A glutamate sits on a helix of the bacterial YlxP-like protein, with two asparagines and a valine close by. That mix of charged, polar and greasy side chains was the site for an antibody Fv. All structures and outcomes here are computed predictions, and none has been tested experimentally.

The target sequence: MKNNTCIIGSLVFEIEIPDAFSLKEKRRVLNSLKTKIKNKFNVSISEIGEKDIWNRSVLAVVTVSDSRNFVDEILQKVVNFFENFAYINILSIREEIL

The starting heavy and light chains: VH: QVQLVQSGAEVKKPGSSVKVSCKASGYTITDYRMHWVRQAPGQGLEWIGYILANAGKIEYNQKFKDKATITADESTNTAYMELSSLRSEDTAVYYCARLQIYGSYWGQGTLVTVSS VL: DIQMTQSPSTLSASVGDRVTITCSASSSVNFLHWYQQKPGKAPKLLIYTASNLASGVPARFSGSGSGTEFTLTISSLQPDDFATYYCHQYSSSPNTFGQGTKVEVK

Predicted complex (target, then binder):
């Protein structure tokens, strides 16, 4: 058996949702973002922090491939999508490629 | 390949206005933030603002909010910045740029000279 | 507004020198970029998010730092590296640039 390459890429976004004034409004924004991300990219996405704060969230995104270049490309495209999503501001990004 | 091509240099009198264009190729400009940055002769870089047209979002540096008007035209894939009530201190090279967390693309710059 | 202060303003160096430029922010920034600019040209991205080398940029360029203190290093200066360098915070509105560091021949 030859080595099987498994490259795992992850992003952790800290975001602000400046026009959310309730958890219901926040969840509407996050559900829209999650749905669009899952439809456009082969990734898993989940809220992992600040769940009870109206105007903040921590979101994790993960992808896997046998190609480092493909993982890098997907992570960059996901960041570009977040950056151009109207209802949020990105406060920080942590990227890891394993 | 992403490319940003700006309109040519302008010489203007004080009190007039100028509209600088930035034509994009290789992508749809309404999908990404288009920034404007100026550089006065011999000086550093100064951020003016951006447009994200698909989101209906425009943001200005407070310093320029009464000076600059940023727009975009999807049908021609072109962004615009209009400068009003020009004064000599508005003399600068004006750049359009697609600025991103992971990269940037810049136009070649447009020199606007304001002199009597 | 986050003020970005570069040091030094001007640096005289010879080919082969190790060059270090610093950038201090008045408050914490999460997205810091380094640009190179030559006369009559648009800025060129060298480093994004403090430490990541942009595509096509030689490996002699590197960036480090976080929070309020950031460093651009050129490990062995080449003739093509005589230029002006800017740090740029992309973390908050308004975006702000450092005042620039001119690297010139000694």
């Amino acid at each position: 058996m030859k080595n099987n390459t498994c490259i795992i890429g992850s992003l952790v976004f800290e975001i602000e949702i400046p026009d959310a004034f309730s958890l219901k409004e926040k969840r509407r924004v996050l559900n829209s973002l999650k749905t669009k991300i899952k439809n456009k990219f082969n990734v898993s996405i989940s809220e992992i922090g600040e769940k009870d704060i109206w105007n903040r969230s921590v979101l994790a995104v993960v992808t896997v491939s046998d190609s480092r270049n493909f993982v890098d490309e997907i992570l960059q495209k996901v960041v570009n999508f977040f950056e151009n999503f109207a209802y949020i501001n990105i406060l920080s990004i942590r990227e890891e490629i394993l | 390949q992403v490319q940003l091509v700006q309109s040519g240099a302008e010489v203007k009198k004080p009190g007039s206005s100028v509209k600088v264009s930035c034509k994009a190729s290789g992508y749809t400009i309404t999908d990404y933030r288009m920034h404007w940055v100026r550089q006065a002769p011999g000086q550093g870089l100064e951020w003016i603002g951006y447009i994200l047209a698909n989101a209906g979002k425009i943001e200005y540096n407070q310093k320029f909010k009464d000076k600059a008007t940023i727009t975009a035209d999807e049908s021609t894939n072109t962004a615009y910045m209009e400068l009003s009530s020009l004064r000599s201190e508005d003399t600068a090279v004006y750049y359009c740029a697609r600025l991103q967390i992971y990269g940037s693309y810049w136009g070649q710059g447009t020199l606007v000279t304001v002199s009597s | 507004d986050i003020q970005m202060t570069q040091s030094p303003s001007t640096l005289s160096a010879s080919v082969g020198d190790r060059v270090t430029i610093t950038c201090s922010a008045s408050s914490s920034v999460n997205f810091l970029h380094w640009y190179q600019q030559k006369p009559g040209k648009a800025p060129k991205l060298l480093i994004y998010t403090a430490s990541n080398l942009a595509s096509g940029v030689p490996a002699r360029f590197s960036g480090s730092g976080s929070g309020t203190e950031f460093t651009l290093t050129i490990s062995s200066l080449q003739p093509d590296d005589f230029a002006t360098y800017y740090c740029h915070q992309y973390s908050s509105s308004p975006n702000t640039f450092g005042q620039g560091t001119k690297v010139e021949v000694k």

Numbering runs sequentially along each chain. At the start, heavy Arg33, heavy Ile101 and light Tyr90 surrounded that glutamate, target Glu83. Each mutant was compared with the parent sequence, meaning the best design up to that point.

The first mutant changed heavy leucine 99 to alanine, and computed binding fell sharply. The leucine, in CDR-H3, had only grazed target Glu83, and with alanine no reliable pose emerged. So faint a contact hardly explains the loss, though the leucine may have supported the loop.

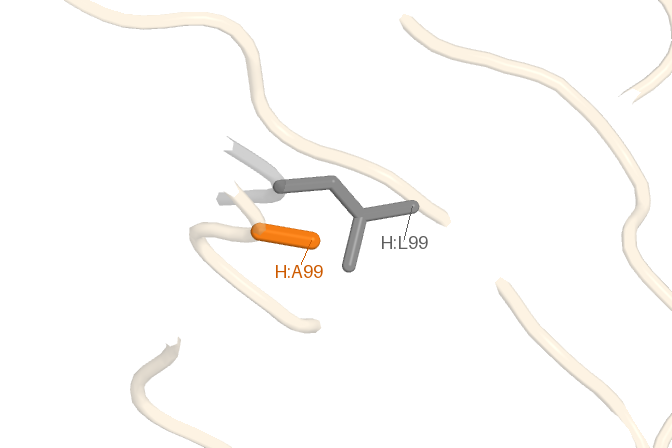
Heavy leucine 99 to alanine, with no target residue near enough to draw; close-ups show old side chains in gray, new ones in orange and target residues in blue. Only one of the repeated predictions is pictured each time, with dashes for its possible hydrogen bonds; the text goes by what most predictions agree on, which may be fewer bonds.

Changing light phenylalanine 31 to tyrosine made the modelled interaction much weaker. The CDR-L1 phenylalanine had rested against target Ile90, Leu91, Ser92 and Ile93, but the mutant could not be placed confidently. Tyrosine adds only a hydroxyl, which may have been costly to bury against this mostly hydrophobic stretch.

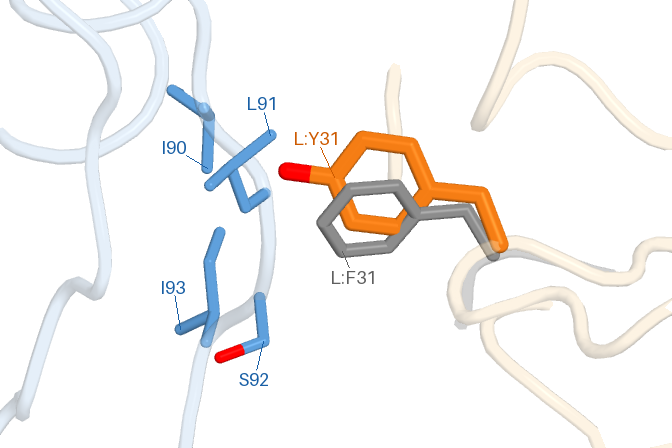
Light phenylalanine 31 to tyrosine, overlaid on the parent's pose, with target Ile90, Leu91, Ser92 and Ile93.

With heavy isoleucine 101 changed to proline, computed binding dropped steeply. The isoleucine had packed against target Val79 and Glu83 and hydrogen-bonded to Glu83 through its backbone. Proline lacks a backbone NH and restricts loop shape, either of which could explain why no convincing pose remained.

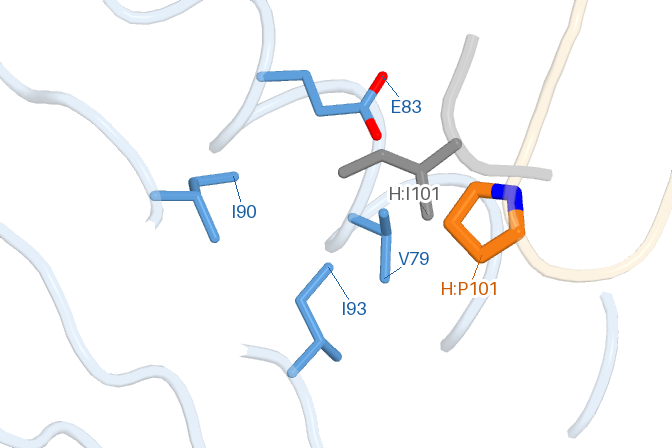
Heavy isoleucine 101 to proline, with target Val79, Glu83, Ile90 and Ile93.

A heavy-chain triple mutant combined tyrosine 32 to arginine, isoleucine 101 to tyrosine and tyrosine 102 to phenylalanine. The modelled interaction was far weaker, and its pose uncertain. Heavy Tyr32 had only brushed target Asn84, whereas heavy Tyr102 had packed against target Gln76 and Val79 and hydrogen-bonded to Glu95. Losing that hydroxyl or crowding position 101 could have hurt, but the effects could not be separated.

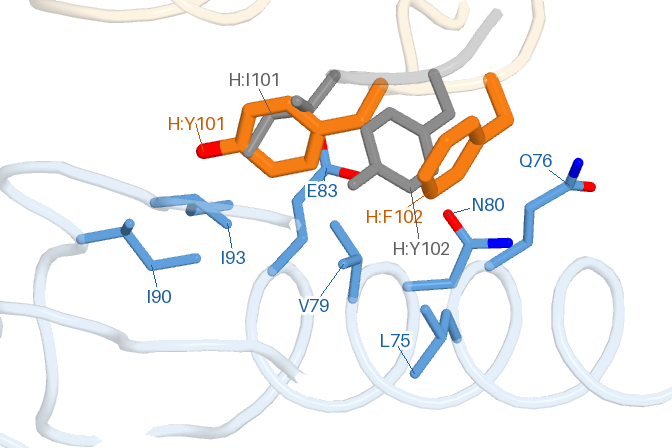
Heavy isoleucine 101 to tyrosine and tyrosine 102 to phenylalanine, with target residues including Gln76, Val79, Asn80 and Glu83.

Heavy tyrosine 32 to valine, on its own, left computed binding about level. Valine packed against target Asn84 where tyrosine had made only glancing contact, so this CDR-H1 position apparently did not need a ring. The parent sequence stayed.

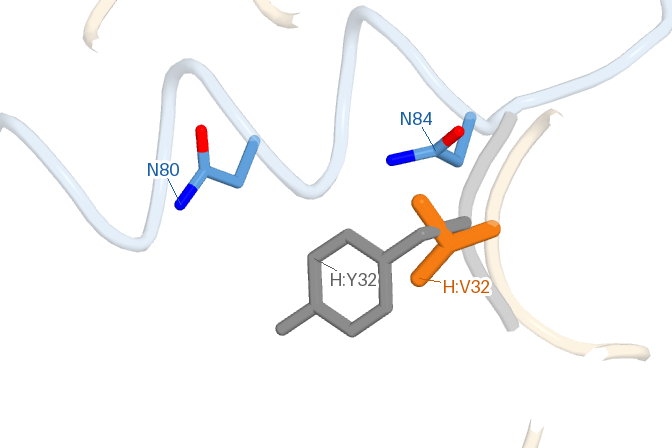
Heavy tyrosine 32 to valine, near target Asn80 and Asn84.

Changing light tyrosine 90 to leucine made little difference to the modelled interaction and was not kept. The CDR-L3 tyrosine had both packed against target Glu83 and hydrogen-bonded to it, while leucine scarcely reached it. That bond seemed dispensable when a sizeable hydrophobic side chain filled the space.

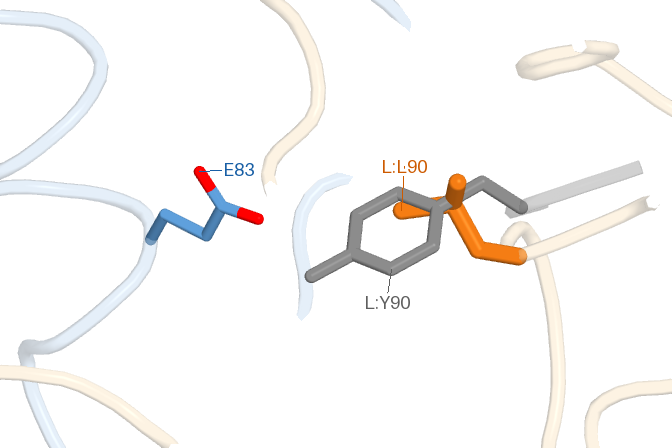
Light tyrosine 90 to leucine, beside target Glu83.

Computed binding went down when heavy arginine 33 was changed to leucine. The backbone hydrogen bond to target Asn84 survived, but the side-chain bond to the backbone of Glu83 was lost. Leucine offers neither a donor nor a positive charge, a likely drawback beside an acidic residue.

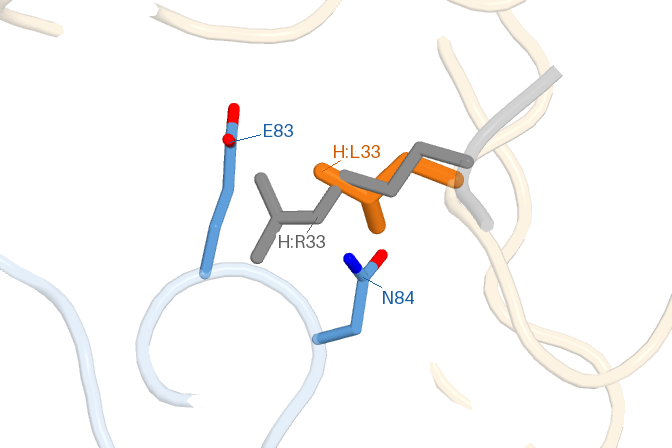
Heavy arginine 33 to leucine, with target Glu83 and Asn84.

Light tyrosine 90 to glutamate weakened the modelled interaction. In place of the tyrosine's packing and hydrogen bond, a negative charge now sat close to target Glu83. The two carboxylates probably repelled each other, a problem leucine had not posed.

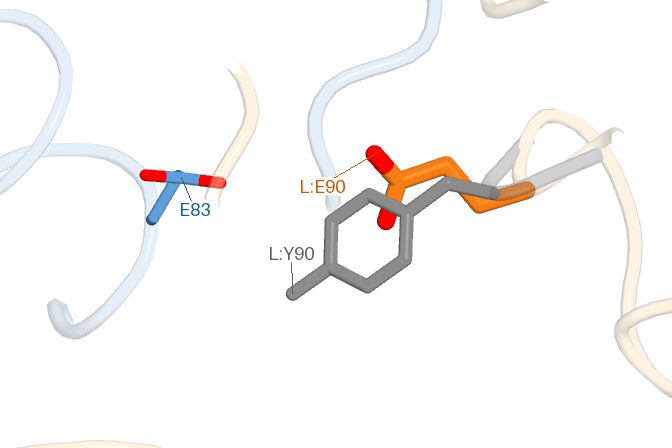
Light tyrosine 90 to glutamate, beside target Glu83.

Another mutant joined heavy arginine 33 to lysine, heavy isoleucine 101 to leucine and light asparagine 30 to lysine. Computed binding held steady, and the parent sequence remained. Both conservative heavy-chain changes preserved their contacts around target Glu83. Light Lys30 gave up the asparagine's packing on target Ser92 and its hydrogen bond to the Leu91 backbone, only skimming Leu91. Small gains and losses may have cancelled.

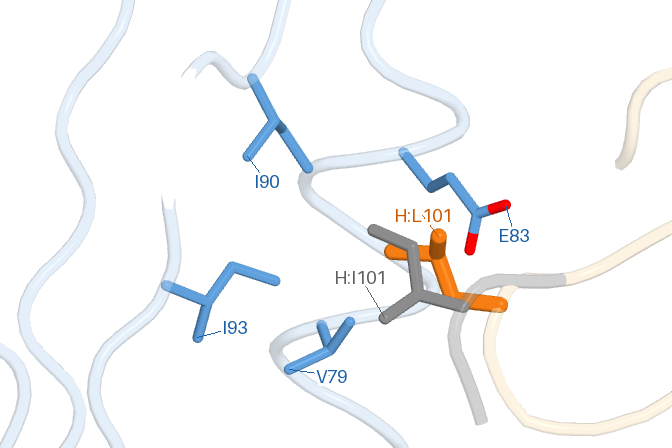
Heavy isoleucine 101 to leucine, with target Val79, Glu83, Ile90 and Ile93.

When light proline 94 was changed to arginine, computed binding went up, and this mutant became the parent sequence. Neither side chain made lasting contact with the target, but nearby light Ser92 gained a hydrogen bond to target Asn89. Removing the proline may have let CDR-L3 settle differently.

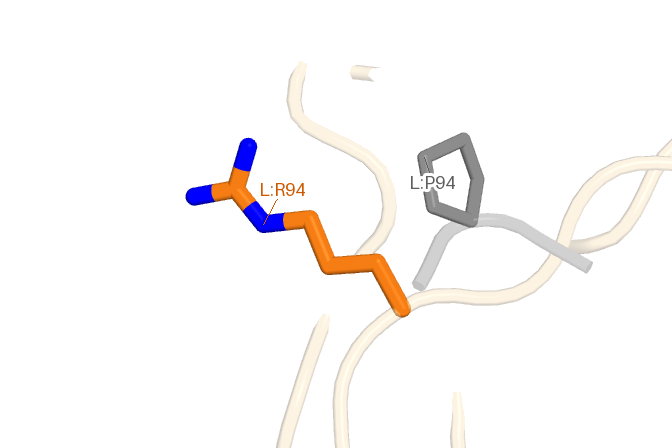
Light proline 94 to arginine, with no target residue near enough to draw.

Three heavy-chain changes followed: tyrosine 32 to proline, leucine 52 to tyrosine and tyrosine 102 to phenylalanine. The modelled interaction became much weaker, with no dependable pose. In the parent sequence, heavy Tyr32 had packed on target Asn80, heavy Leu52 on target Asn84 and Ala86, and heavy Tyr102 had kept its bond to target Glu95. Phenylalanine at 102 had now appeared in two large drops, but never alone, so its role stayed uncertain.

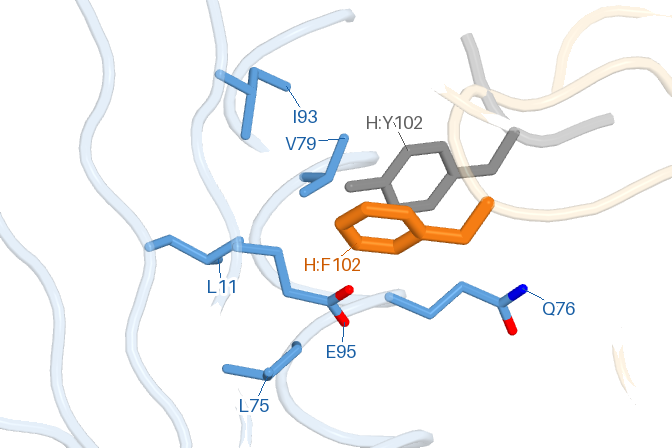
Heavy tyrosine 102 to phenylalanine, with target residues including Gln76, Val79, Ile93 and Glu95.

Heavy tyrosine 32 to arginine came together with heavy arginine 33 to lysine and light tyrosine 48 to glutamine. The modelled interaction got stronger, and all three were carried forward. Heavy Lys33 added a salt bridge with target Glu83 to the existing hydrogen bonds. Heavy Arg32 traded packing on target Asn80 for a faint touch on Asn84, and light Gln48, in the framework, just reached target Gln76.

CDR-H3 contacts shifted too. The backbones of heavy Ile101 and Tyr102 bonded to target Asn80, while heavy Gln100 went from bonding with it to packing against it. Heavy Ile101 lost its bond to target Glu83 and its packing on Ile93. The salt bridge was a plausible contributor, though no single change could be credited.

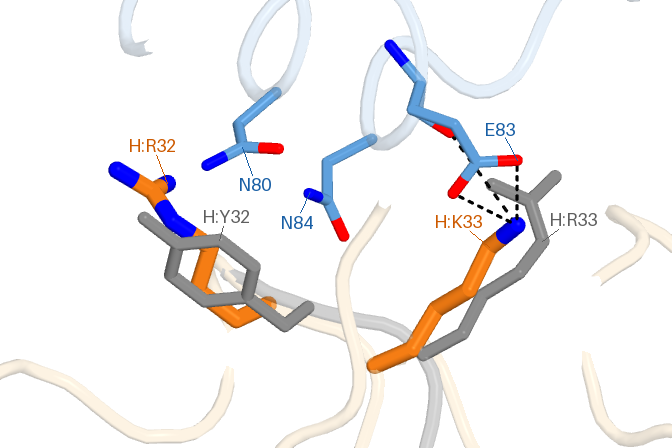
Heavy arginine 33 to lysine and tyrosine 32 to arginine, with target Asn80, Glu83 and Asn84.

Heavy threonine 28 to serine left computed binding essentially unchanged and was set aside. Neither residue engaged the target consistently, so the missing methyl group probably had little to affect.

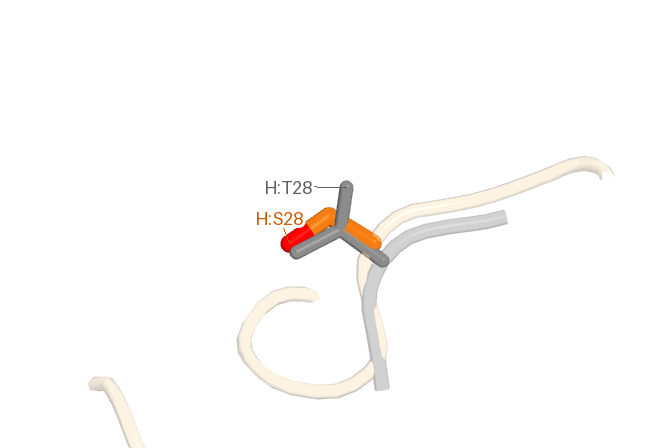
Heavy threonine 28 to serine, with no target residue near enough to draw.

Changing heavy lysine 33 back to arginine sent computed binding far down. Arginine still bonded to the backbone of target Glu83, but the salt bridge and the bond to Asn84 disappeared. The backbone bond from heavy Ile101 also switched from target Asn80 back to Glu83. Arginine had served in earlier designs, so the preference for lysine seemed to depend on its surroundings, perhaps including the new heavy Arg32.

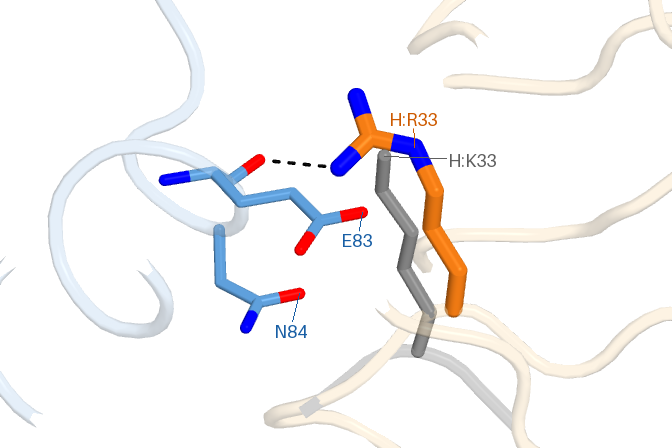
Heavy lysine 33 to arginine, with target Glu83 and Asn84.

Light phenylalanine 31 to tryptophan strengthened the modelled interaction, giving a new parent sequence. The contacts did not explain why: tryptophan only grazed target Ile93, where phenylalanine had packed, and heavy Lys33 lost its bond to the target Glu83 backbone. Tyrosine had been tried here in a different background, but the contrast suggested that extra ring size was easier to accommodate than a hydroxyl.

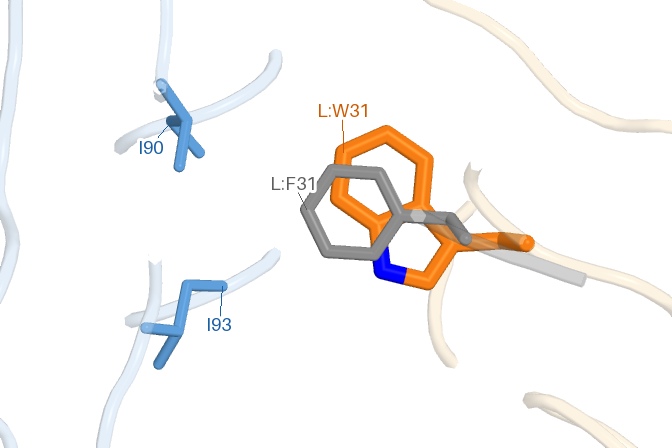
Light phenylalanine 31 to tryptophan, with target Ile90 and Ile93.

With light tyrosine 90 changed to serine, computed binding declined, and the parent sequence stood. Serine made no persistent target contact. Heavy Ile101 regained a backbone bond to target Glu83 and light Trp31 packed on target Ile90, but these apparently did not compensate. Since leucine had been tolerated, uncharged bulk seemed to matter more here than a hydroxyl.

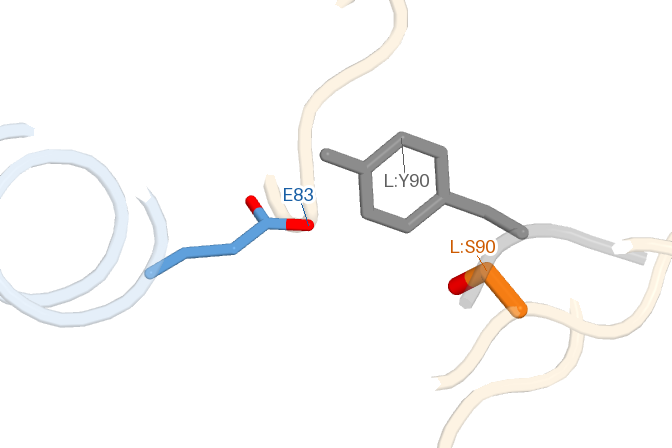
Light tyrosine 90 to serine, beside target Glu83.

The best design overall was the light Trp31 mutant, which also carried heavy Arg32 and Lys33 and light Gln48 and Arg94. Its computed binding was far above that of the start, with a confidently predicted interface.

Its sequence: VH: QVQLVQSGAEVKKPGSSVKVSCKASGYTITDRKMHWVRQAPGQGLEWIGYILANAGKIEYNQKFKDKATITADESTNTAYMELSSLRSEDTAVYYCARLQIYGSYWGQGTLVTVSS VL: DIQMTQSPSTLSASVGDRVTITCSASSSVNWLHWYQQKPGKAPKLLIQTASNLASGVPARFSGSGSGTEFTLTISSLQPDDFATYYCHQYSSSRNTFGQGTKVEVK

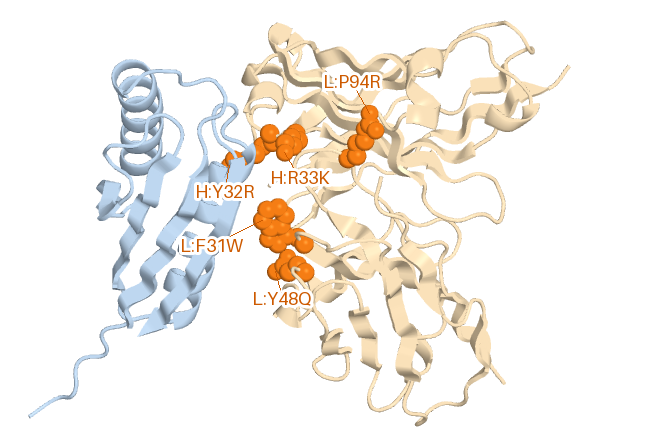
The final complex, with the target in pale blue, the binder in pale orange and side chains that differ from the start as orange spheres.

The predictions favor a binder organized around target Glu83. Heavy position 33 should offer a positive hydrogen-bond donor, with lysine preferred in the final setting, and light position 90 a large uncharged side chain such as tyrosine. CDR-H3 does well with isoleucine or leucine at heavy 101 against target Val79, tyrosine at heavy 102 against target Gln76 and Val79, and backbone bonds to target Asn80. Heavy Leu52 and Ala55 cover target Asn84 and Ala86.

Around that core, the predictions favor leucine at heavy 99, tryptophan at light 31 and arginine over proline at light 94. Heavy 32 looks more permissive, although its arginine ends up near the like charge of target Lys40. They argue against an acidic or very small residue at light 90, leucine at heavy 33, proline at heavy 101 and tyrosine at light 31.